Reading a nanobody interface on RecX

The surface this nanobody covers on RecX, a regulatory protein from Eubacteriales, is mostly helical, with hydrophobic and aromatic side chains set among charged ones. All structures here are computed, and every verdict on binding is derived from them rather than measured.

Target sequence: MLITAIEPRRKSLSAVYIDGEFAMKLDTFTLMKEGIKAGVEIDDQQLKDIIDKSDAYRAKEKALYLIGYRDHSKKELSDKIRRTCSKEAAEQAADKMEELGLVNDENYAKRYAAQLLRSKHMAPRGIAYKLREKGIDRDLIDKIIDEMEFDTIGEIKVILEKKYPRYHEDEKINRRAAAYLQRMGYGYGDIKTAMNSNEEYY

Starting nanobody: EVQLVESGGGLVQPGGSLRLSCAASGGNLGFSPYGWFRQAPGKEREFVAAIHSALGARAYADSVKGRFTISADNSKNTAYLQMNSLKPEDTAVYYCAKGDYDSGIDWGQGTLVTVSS

Computed backbone of the complex, before any changes:
Amino acid sequence: MLITAIEPRRKSLSAVYIDGEFAMKLDTFTLMKEGIKAGVEIDDQQLKDIIDKSDAYRAKEKALYLIGYRDHSKKELSDKIRRTCSKEAAEQAADKMEELGLVNDENYAKRYAAQLLRSKHMAPRGIAYKLREKGIDRDLIDKIIDEMEFDTIGEIKVILEKKYPRYHEDEKINRRAAAYLQRMGYGYGDIKTAMNSNEEYY
Amino acid sequence: EVQLVESGGGLVQPGGSLRLSCAASGGNLGFSPYGWFRQAPGKEREFVAAIHSALGARAYADSVKGRFTISADNSKNTAYLQMNSLKPEDTAVYYCAKGDYDSGIDWGQGTLVTVSS
């Protein structure tokens, strides 16, 4: 079969024309590296090899693109890549990003846990759940939670003062505050302790 | 938006050398590769070389292998094309390109290289 044209397209893809007709889009860098240009003849096996190389390279390009926006866990990155690439290409790309130091689950998990605490005032159980969703290993989650030295009662008090300052004077506000805290992962006993320990005894 | 500024073109004797530079600025530069393309009078733009520093990958057109070397200095956001053993058929306008997975390819304005006795 004869490559009759290569035309640039969006997302660093090129349209490949075979025997005068549009055939497929392939990764532009892969085509350049493999010497594929107008006037080249290829067989079915060479076309298969180029397609496989394009898929593998595109997975790595997507990985770099996603990381350029923000940090990812290894699992999160692989899952996003698998939406458009093979499982093998996605895992290989995620492994490469880890090898290059552009993905680090421990650093990701520490930053994400801190964000969940600061922004959402999330309890350790809630934080552990969110880290699990990102594919963070259980032993690493436990290590991170332990290192935070979490003050459960203290954090509940911060939430009460920030979001529900009148919780002790209005039963309706009190119930809304307790419901919110439960959604954030706090236990009923700790909620009650924090609400009742706001003492004014002299 | 990424902006690319080429420099280093000029007139050189056959067998001579030139070094082209491509300084990238503006926008989100990311990890995207640099490429060099050229266009001779009356011809289509053709691939010369590319570098993807993040992946440790380089590529060259067959016509320039062994004579041209692409490199990048990511601290300066600059790519280079070292052109040795220049031939009259290397005469062209040389364009720098920088590609992004999502946004496509940005191009420079070009720099003229003339190889003539």

Residues are numbered sequentially along each chain, not by an antibody scheme. The binder's three loops, CDR1, CDR2 and CDR3, all touch the target, as do its framework residues F37 and F47, which rest on target M32. Each mutant is built on the running best and compared with it, beginning with the starting design.

1. Can you tell me what Y101F does to predicted affinity? It lowers it. Binder Y101, in CDR3, lies against target R58, E61, K62 and Y65, and with phenylalanine there the complex has no reliable pose. Only a hydroxyl has gone, which suggests that this charged patch favors a ring with a polar tip.

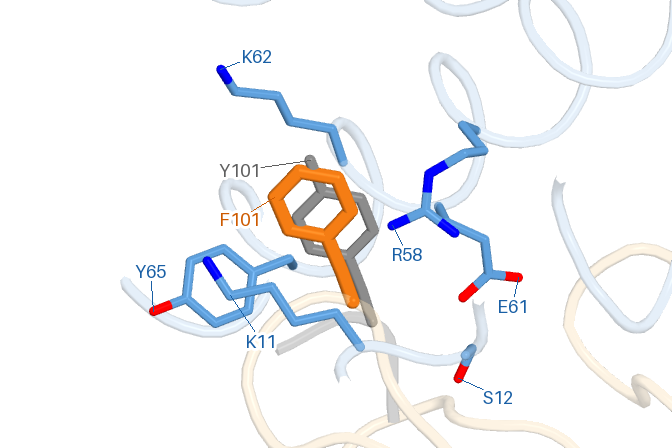
Y101F is shown with target R58, E61, K62 and Y65, with the old side chain gray, the new one orange and target residues blue, as in the other close-ups. The close-ups each come from a single predicted structure, whose polar contacts are dashed; the description keeps to bonds found in a majority of the models.

2. Does A59I+G99T make the modelled association less stable? No, stability is about the same. Binder position 59, in CDR2, leans on target K33 as either alanine or isoleucine, while position 99, in CDR3, loses only a faint touch on target S12. The added bulk finds no new partner, and neither change is kept.

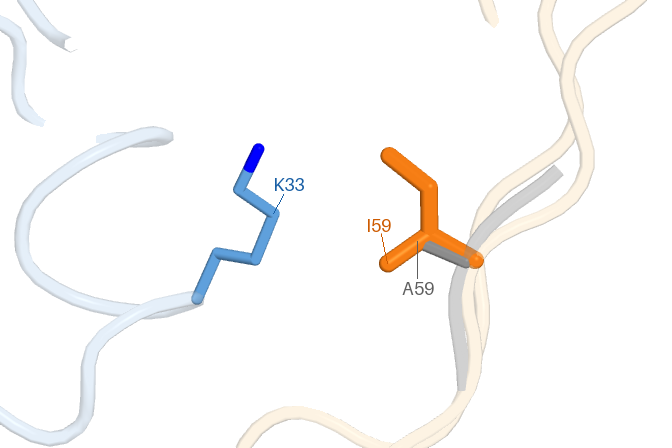
A59I is shown beside target K33, with the old binder laid onto the new pose.

3. Does A54K+L55G weaken predicted binding? Yes, greatly. In CDR2, binder A54 touches target L64, and L55 nestles against target Y57, K60 and L64. The mutant cannot be placed with confidence. Putting a charge beside a leucine and removing a well-packed side chain could each hurt, and we cannot separate them.

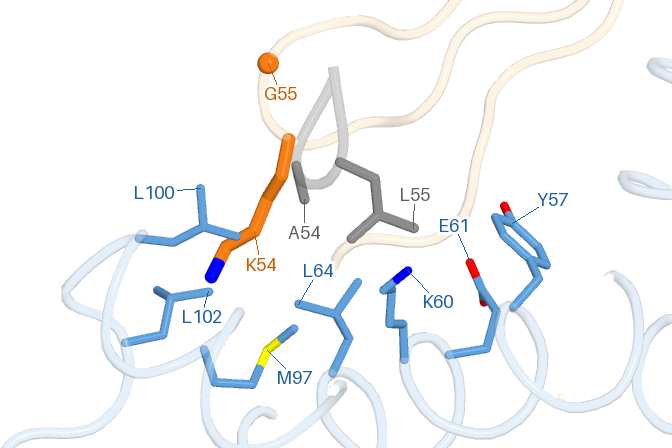
A54K+L55G is shown near target Y57, K60 and L64, with the mutant laid onto the earlier design's pose.

4. True or false: is G30R+A57L predicted to strengthen binding? True, and this mutant becomes the running best. Binder position 30, in CDR1, has no lasting target contact before or after. In CDR2, A57 touches target F29, but its leucine replacement holds no consistent contact in this model. The contacts do not explain the gain.

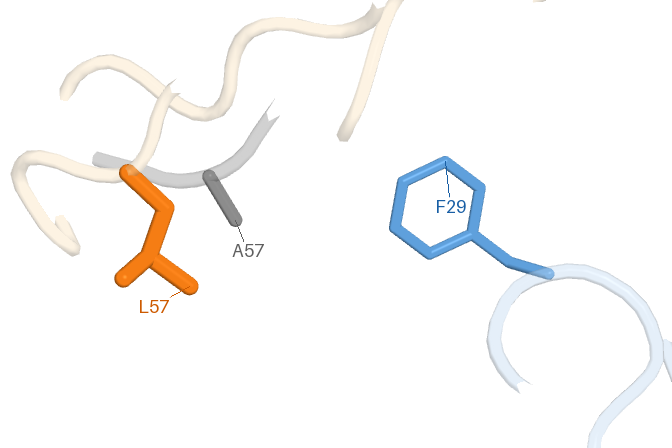
A57L is shown beside target F29.

5. Is A54M+Y101N expected to be a weaker or stronger partner? Much weaker, it appears. Binder A54 now only grazes target L100, while Y101 still spans target R58, E61, K62 and Y65. With both replaced, no dependable pose emerges. Asparagine is polar but probably too short to cover the tyrosine's patch, though the methionine may share the blame.

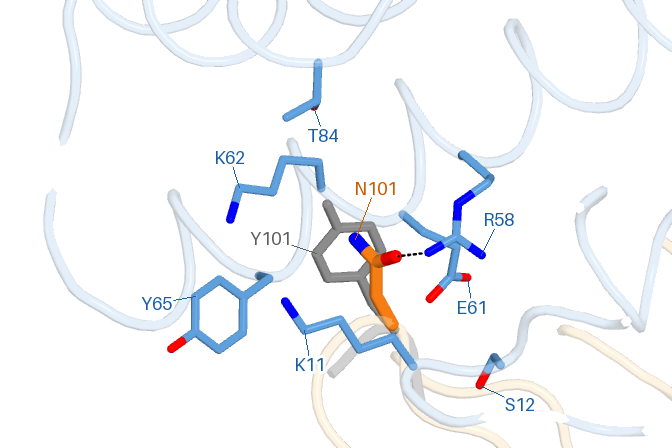
Y101N is shown among target R58, E61, K62, Y65 and T84.

6. What does A54V+S103T do to computed affinity? It raises it, and both changes enter the running best. Binder position 54 goes from brushing target L100 to sitting against target L64, while position 103, in CDR3, has no stable contact either way. A small branched hydrocarbon suits a leucine neighbor, so valine is the likelier contributor, but it is not tested alone.

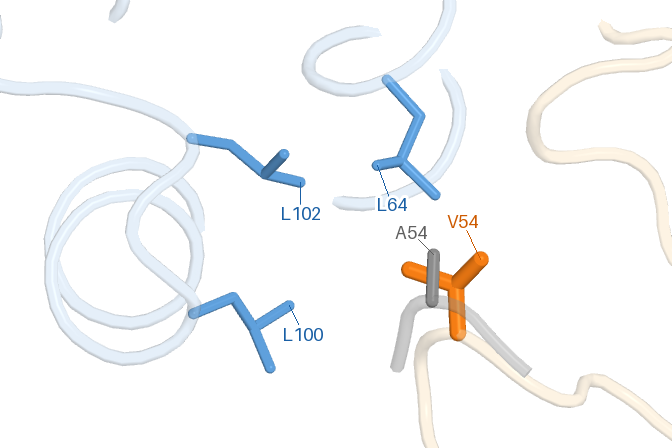
A54V is shown with target L64, L100 and L102.

7. Does Y101E+I105H make the predicted association less stable? Yes, much less. Glutamate at binder position 101 holds none of the tyrosine's contacts, and histidine at 105, also in CDR3, gives up light touches on target S12 and T28. Binder F31, in CDR1, loses target L102 as well. One might expect an acid to suit target R58 and K62, but no lasting pairing forms in this double mutant.

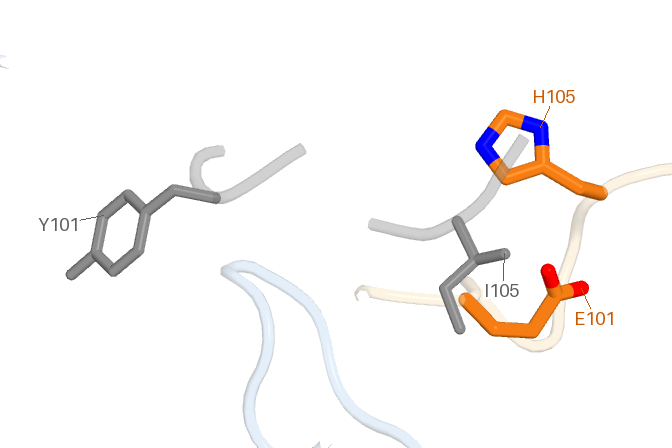
Y101E+I105H is shown with the old binder laid onto the new pose.

8. Does G104D weaken modelled binding? No, binding looks unaffected, and the running best stands. Binder G104, in CDR3, skims target K11 and S12, whereas aspartate forms a salt bridge with target R10. Binder D102 also pairs with target K11, and Y101 gains hydrogen bonds to target T84 and, through backbone, R58. These polar links may simply repay the cost of shedding water.

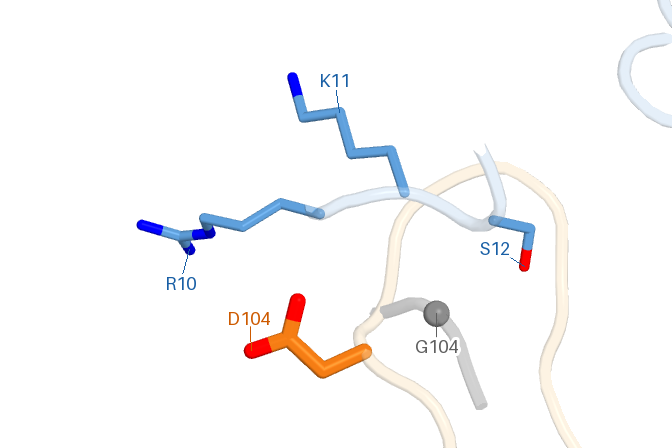
G104D is shown with target R10, K11 and S12.

9. True or false: is H52L+Y101Q expected to strengthen binding? False; predicted binding gets far weaker, with no trustworthy pose. Binder H52, in CDR2, rests on target Y57 and hydrogen-bonds to target E61, a bond that a leucine side chain cannot make. Glutamine at 101 meanwhile removes the ring that covers target R58, E61, K62 and Y65. Either loss could be responsible.

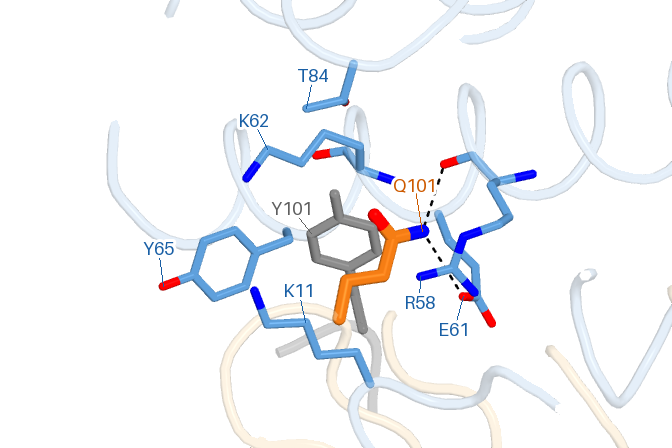
Y101Q is shown among target R58, E61, K62, Y65 and T84.

10. Is V54I+G104L a weaker or stronger partner in the prediction? Weaker, it appears. Isoleucine at binder position 54 keeps target L64 and adds L100, while leucine at 104 loses the glancing contact with target K11 and S12. Binder P33, in CDR1, gains target F29, and D102 hydrogen-bonds to target Y65, but F31 comes off target L64. Perhaps the larger isoleucine crowds F31, though leucine beside a basic loop could also be the cost.

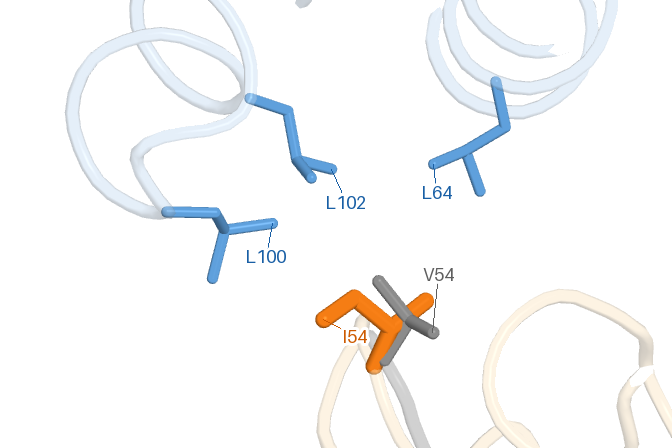
V54I is shown with target L64, L100 and L102.

11. Can you tell me what D102V does to predicted affinity? It leaves it about unchanged, and valine is not adopted. Binder position 102, in CDR3, lies against target Y65 with either side chain. The aspartate's salt bridge to target K11 comes and goes between models, so its charge seems dispensable.

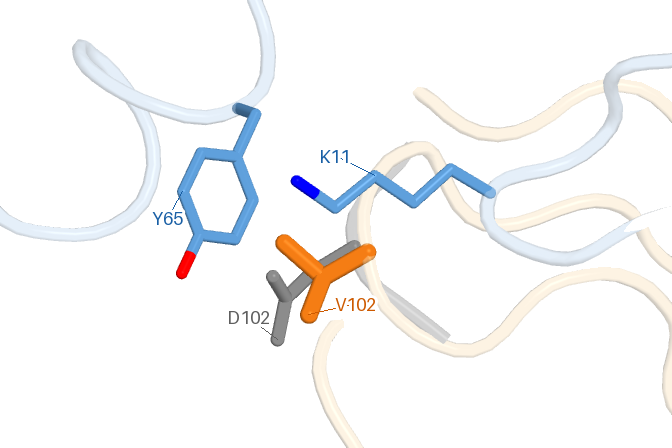
D102V is shown with target K11 and Y65.

12. Does L57G+G104N make the computed association less stable? Yes, by a wide margin. In the running best, binder L57 has settled against target F29 and Y57, whereas glycine merely brushes target F29 and K33. Asparagine at 104 trades faint contact with target K11 and S12 for faint contact with R10 and K11. Binder Y101 loses target Y65, and new salt bridges from binder D62 to target K37 and binder D102 to target K11 do not compensate. Lost leucine packing is a plausible cause, though it is not isolated.

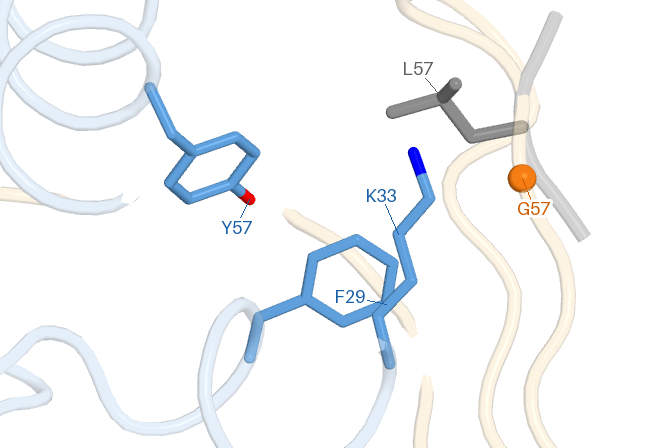
L57G is shown with target F29, K33 and Y57.

13. Does F31Y+Y101W weaken predicted binding? Yes, it does. Binder F31 fits against target L64, I67 and L102, but tyrosine retains only L64. Tryptophan at 101 keeps all of the earlier neighbors, target R58, E61, K62 and Y65. The visible loss is at 31, where a hydroxyl may sit poorly among hydrocarbons, but that does not clear the tryptophan.

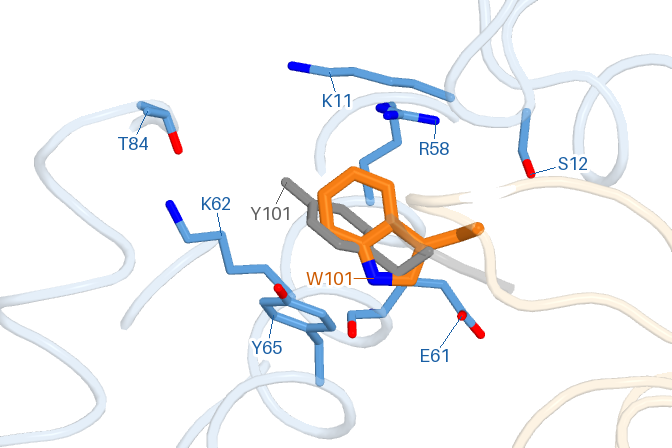
Y101W is shown among target R58, E61, K62, Y65 and T84.

14. True or false: is F31I predicted to strengthen binding? False; modelled binding gets weaker. The binder's phenylalanine reaches target L64, I67 and L102, while isoleucine only grazes target E61 and L64. Both are hydrophobic, so this single change suggests that the ring's reach and flat shape matter too.

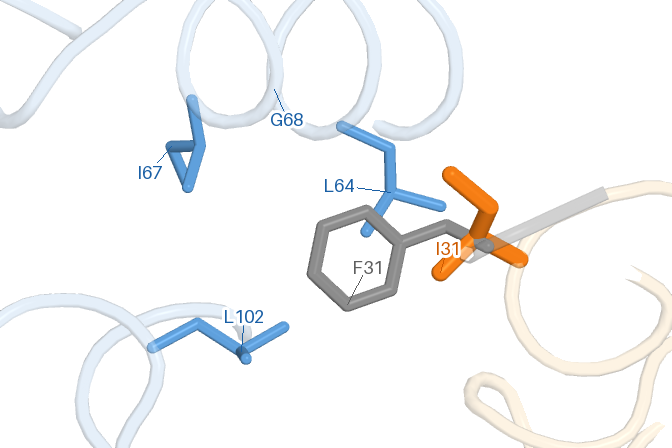
F31I is shown with target L64, I67, G68 and L102.

15. Is H52Q expected to be a weaker or stronger partner? Stronger, it appears, and it becomes the running best. Glutamine at binder position 52 preserves the hydrogen bond to target E61 and leans on target F29 instead of Y57. Binder F31 gains target G68, and binder P33 meets target E61. The flexible amide may satisfy the glutamate while letting CDR1 settle closer.

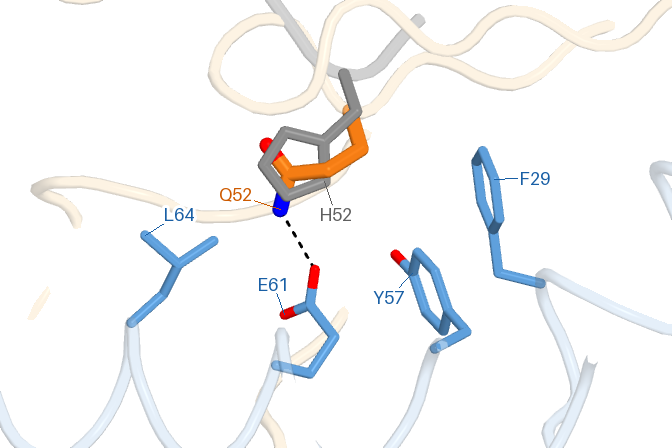
H52Q is shown with target F29, Y57, E61 and L64.

16. What does Y101D do to computed affinity? It lowers it. The binder's aspartate forms a salt bridge with target R58 but gives up the tyrosine's packing across R58, E61, K62 and Y65. Binder P33 also shifts from target E61 to F29. One charge pair apparently cannot replace that broad coverage.

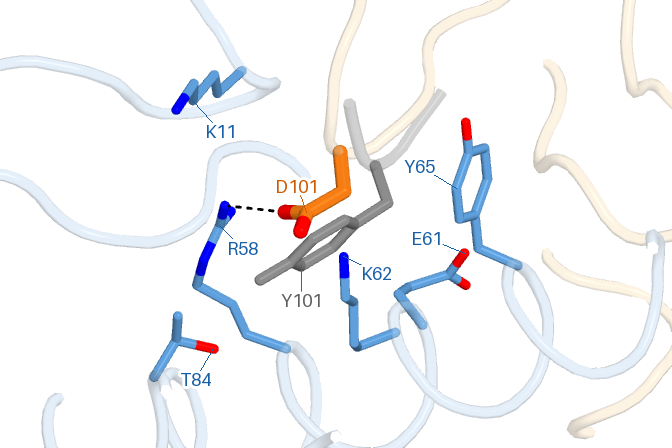
Y101D is shown among target R58, E61, K62, Y65 and T84.

17. Does N28L+Q52F make the predicted association less stable? Yes, far less. Binder N28, in CDR1, rests on target Y69, and leucine loses that contact. Phenylalanine at 52 exchanges target F29 and the E61 hydrogen bond for packing against target Y57 and L64, while binder F31 loses target L64, I67 and G68. The new ring may displace F31, although the change at 28 could also unsettle that loop.

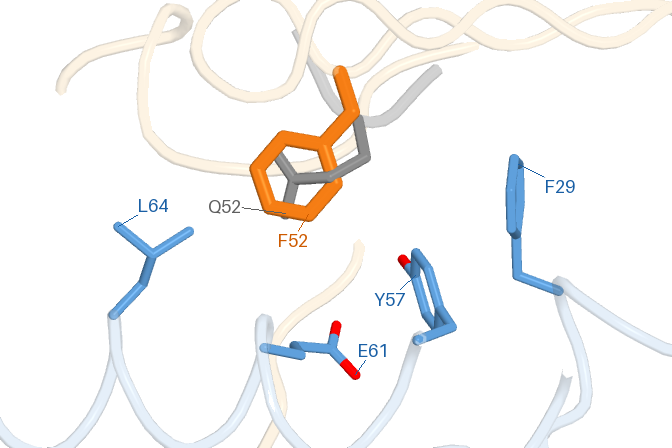
Q52F is shown with target F29, Y57, E61 and L64.

The best design overall is mutant 15, which carries G30R+H52Q+A54V+A57L+S103T. It has a confidently modelled interface and is predicted to bind far better than the start.

Final nanobody: EVQLVESGGGLVQPGGSLRLSCAASGGNLRFSPYGWFRQAPGKEREFVAAIQSVLGLRAYADSVKGRFTISADNSKNTAYLQMNSLKPEDTAVYYCAKGDYDTGIDWGQGTLVTVSS

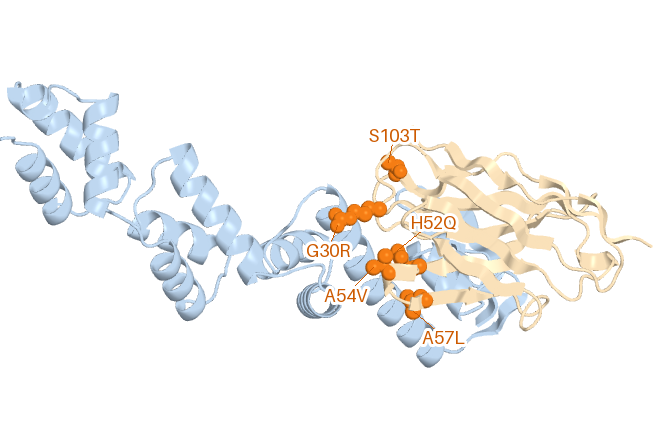
The whole final complex is shown with the target pale blue, the binder pale orange and the side chains that differ from the start as orange spheres.

So what does this target want from a binder? The predictions favor tyrosine at binder position 101, spread across target R58, E61, K62 and Y65, and phenylalanine at 31, against target L64, I67, G68 and L102. Every mutant that replaces either fares worse. At 52 they favor a side chain that hydrogen-bonds to target E61, with glutamine ahead of histidine.

With less certainty, since the evidence comes from paired changes, they favor a compact hydrophobic group at binder position 54, valine on target L64, and leucines at 55 and 57, which together cover target F29, Y57, K60 and L64. Binder F37 and F47 on target M32 complete the hydrophobic contact but are never varied. Binder positions 59 and 102 appear more tolerant.

The predictions argue against trimming the CDR2 leucines to glycine, putting a nonpolar side chain at 52, or trading an aromatic ring for a charge. Extra salt bridges to the target's R10 and K11 loop bring no computed gain, so preserving close packing and the E61 hydrogen bond comes first.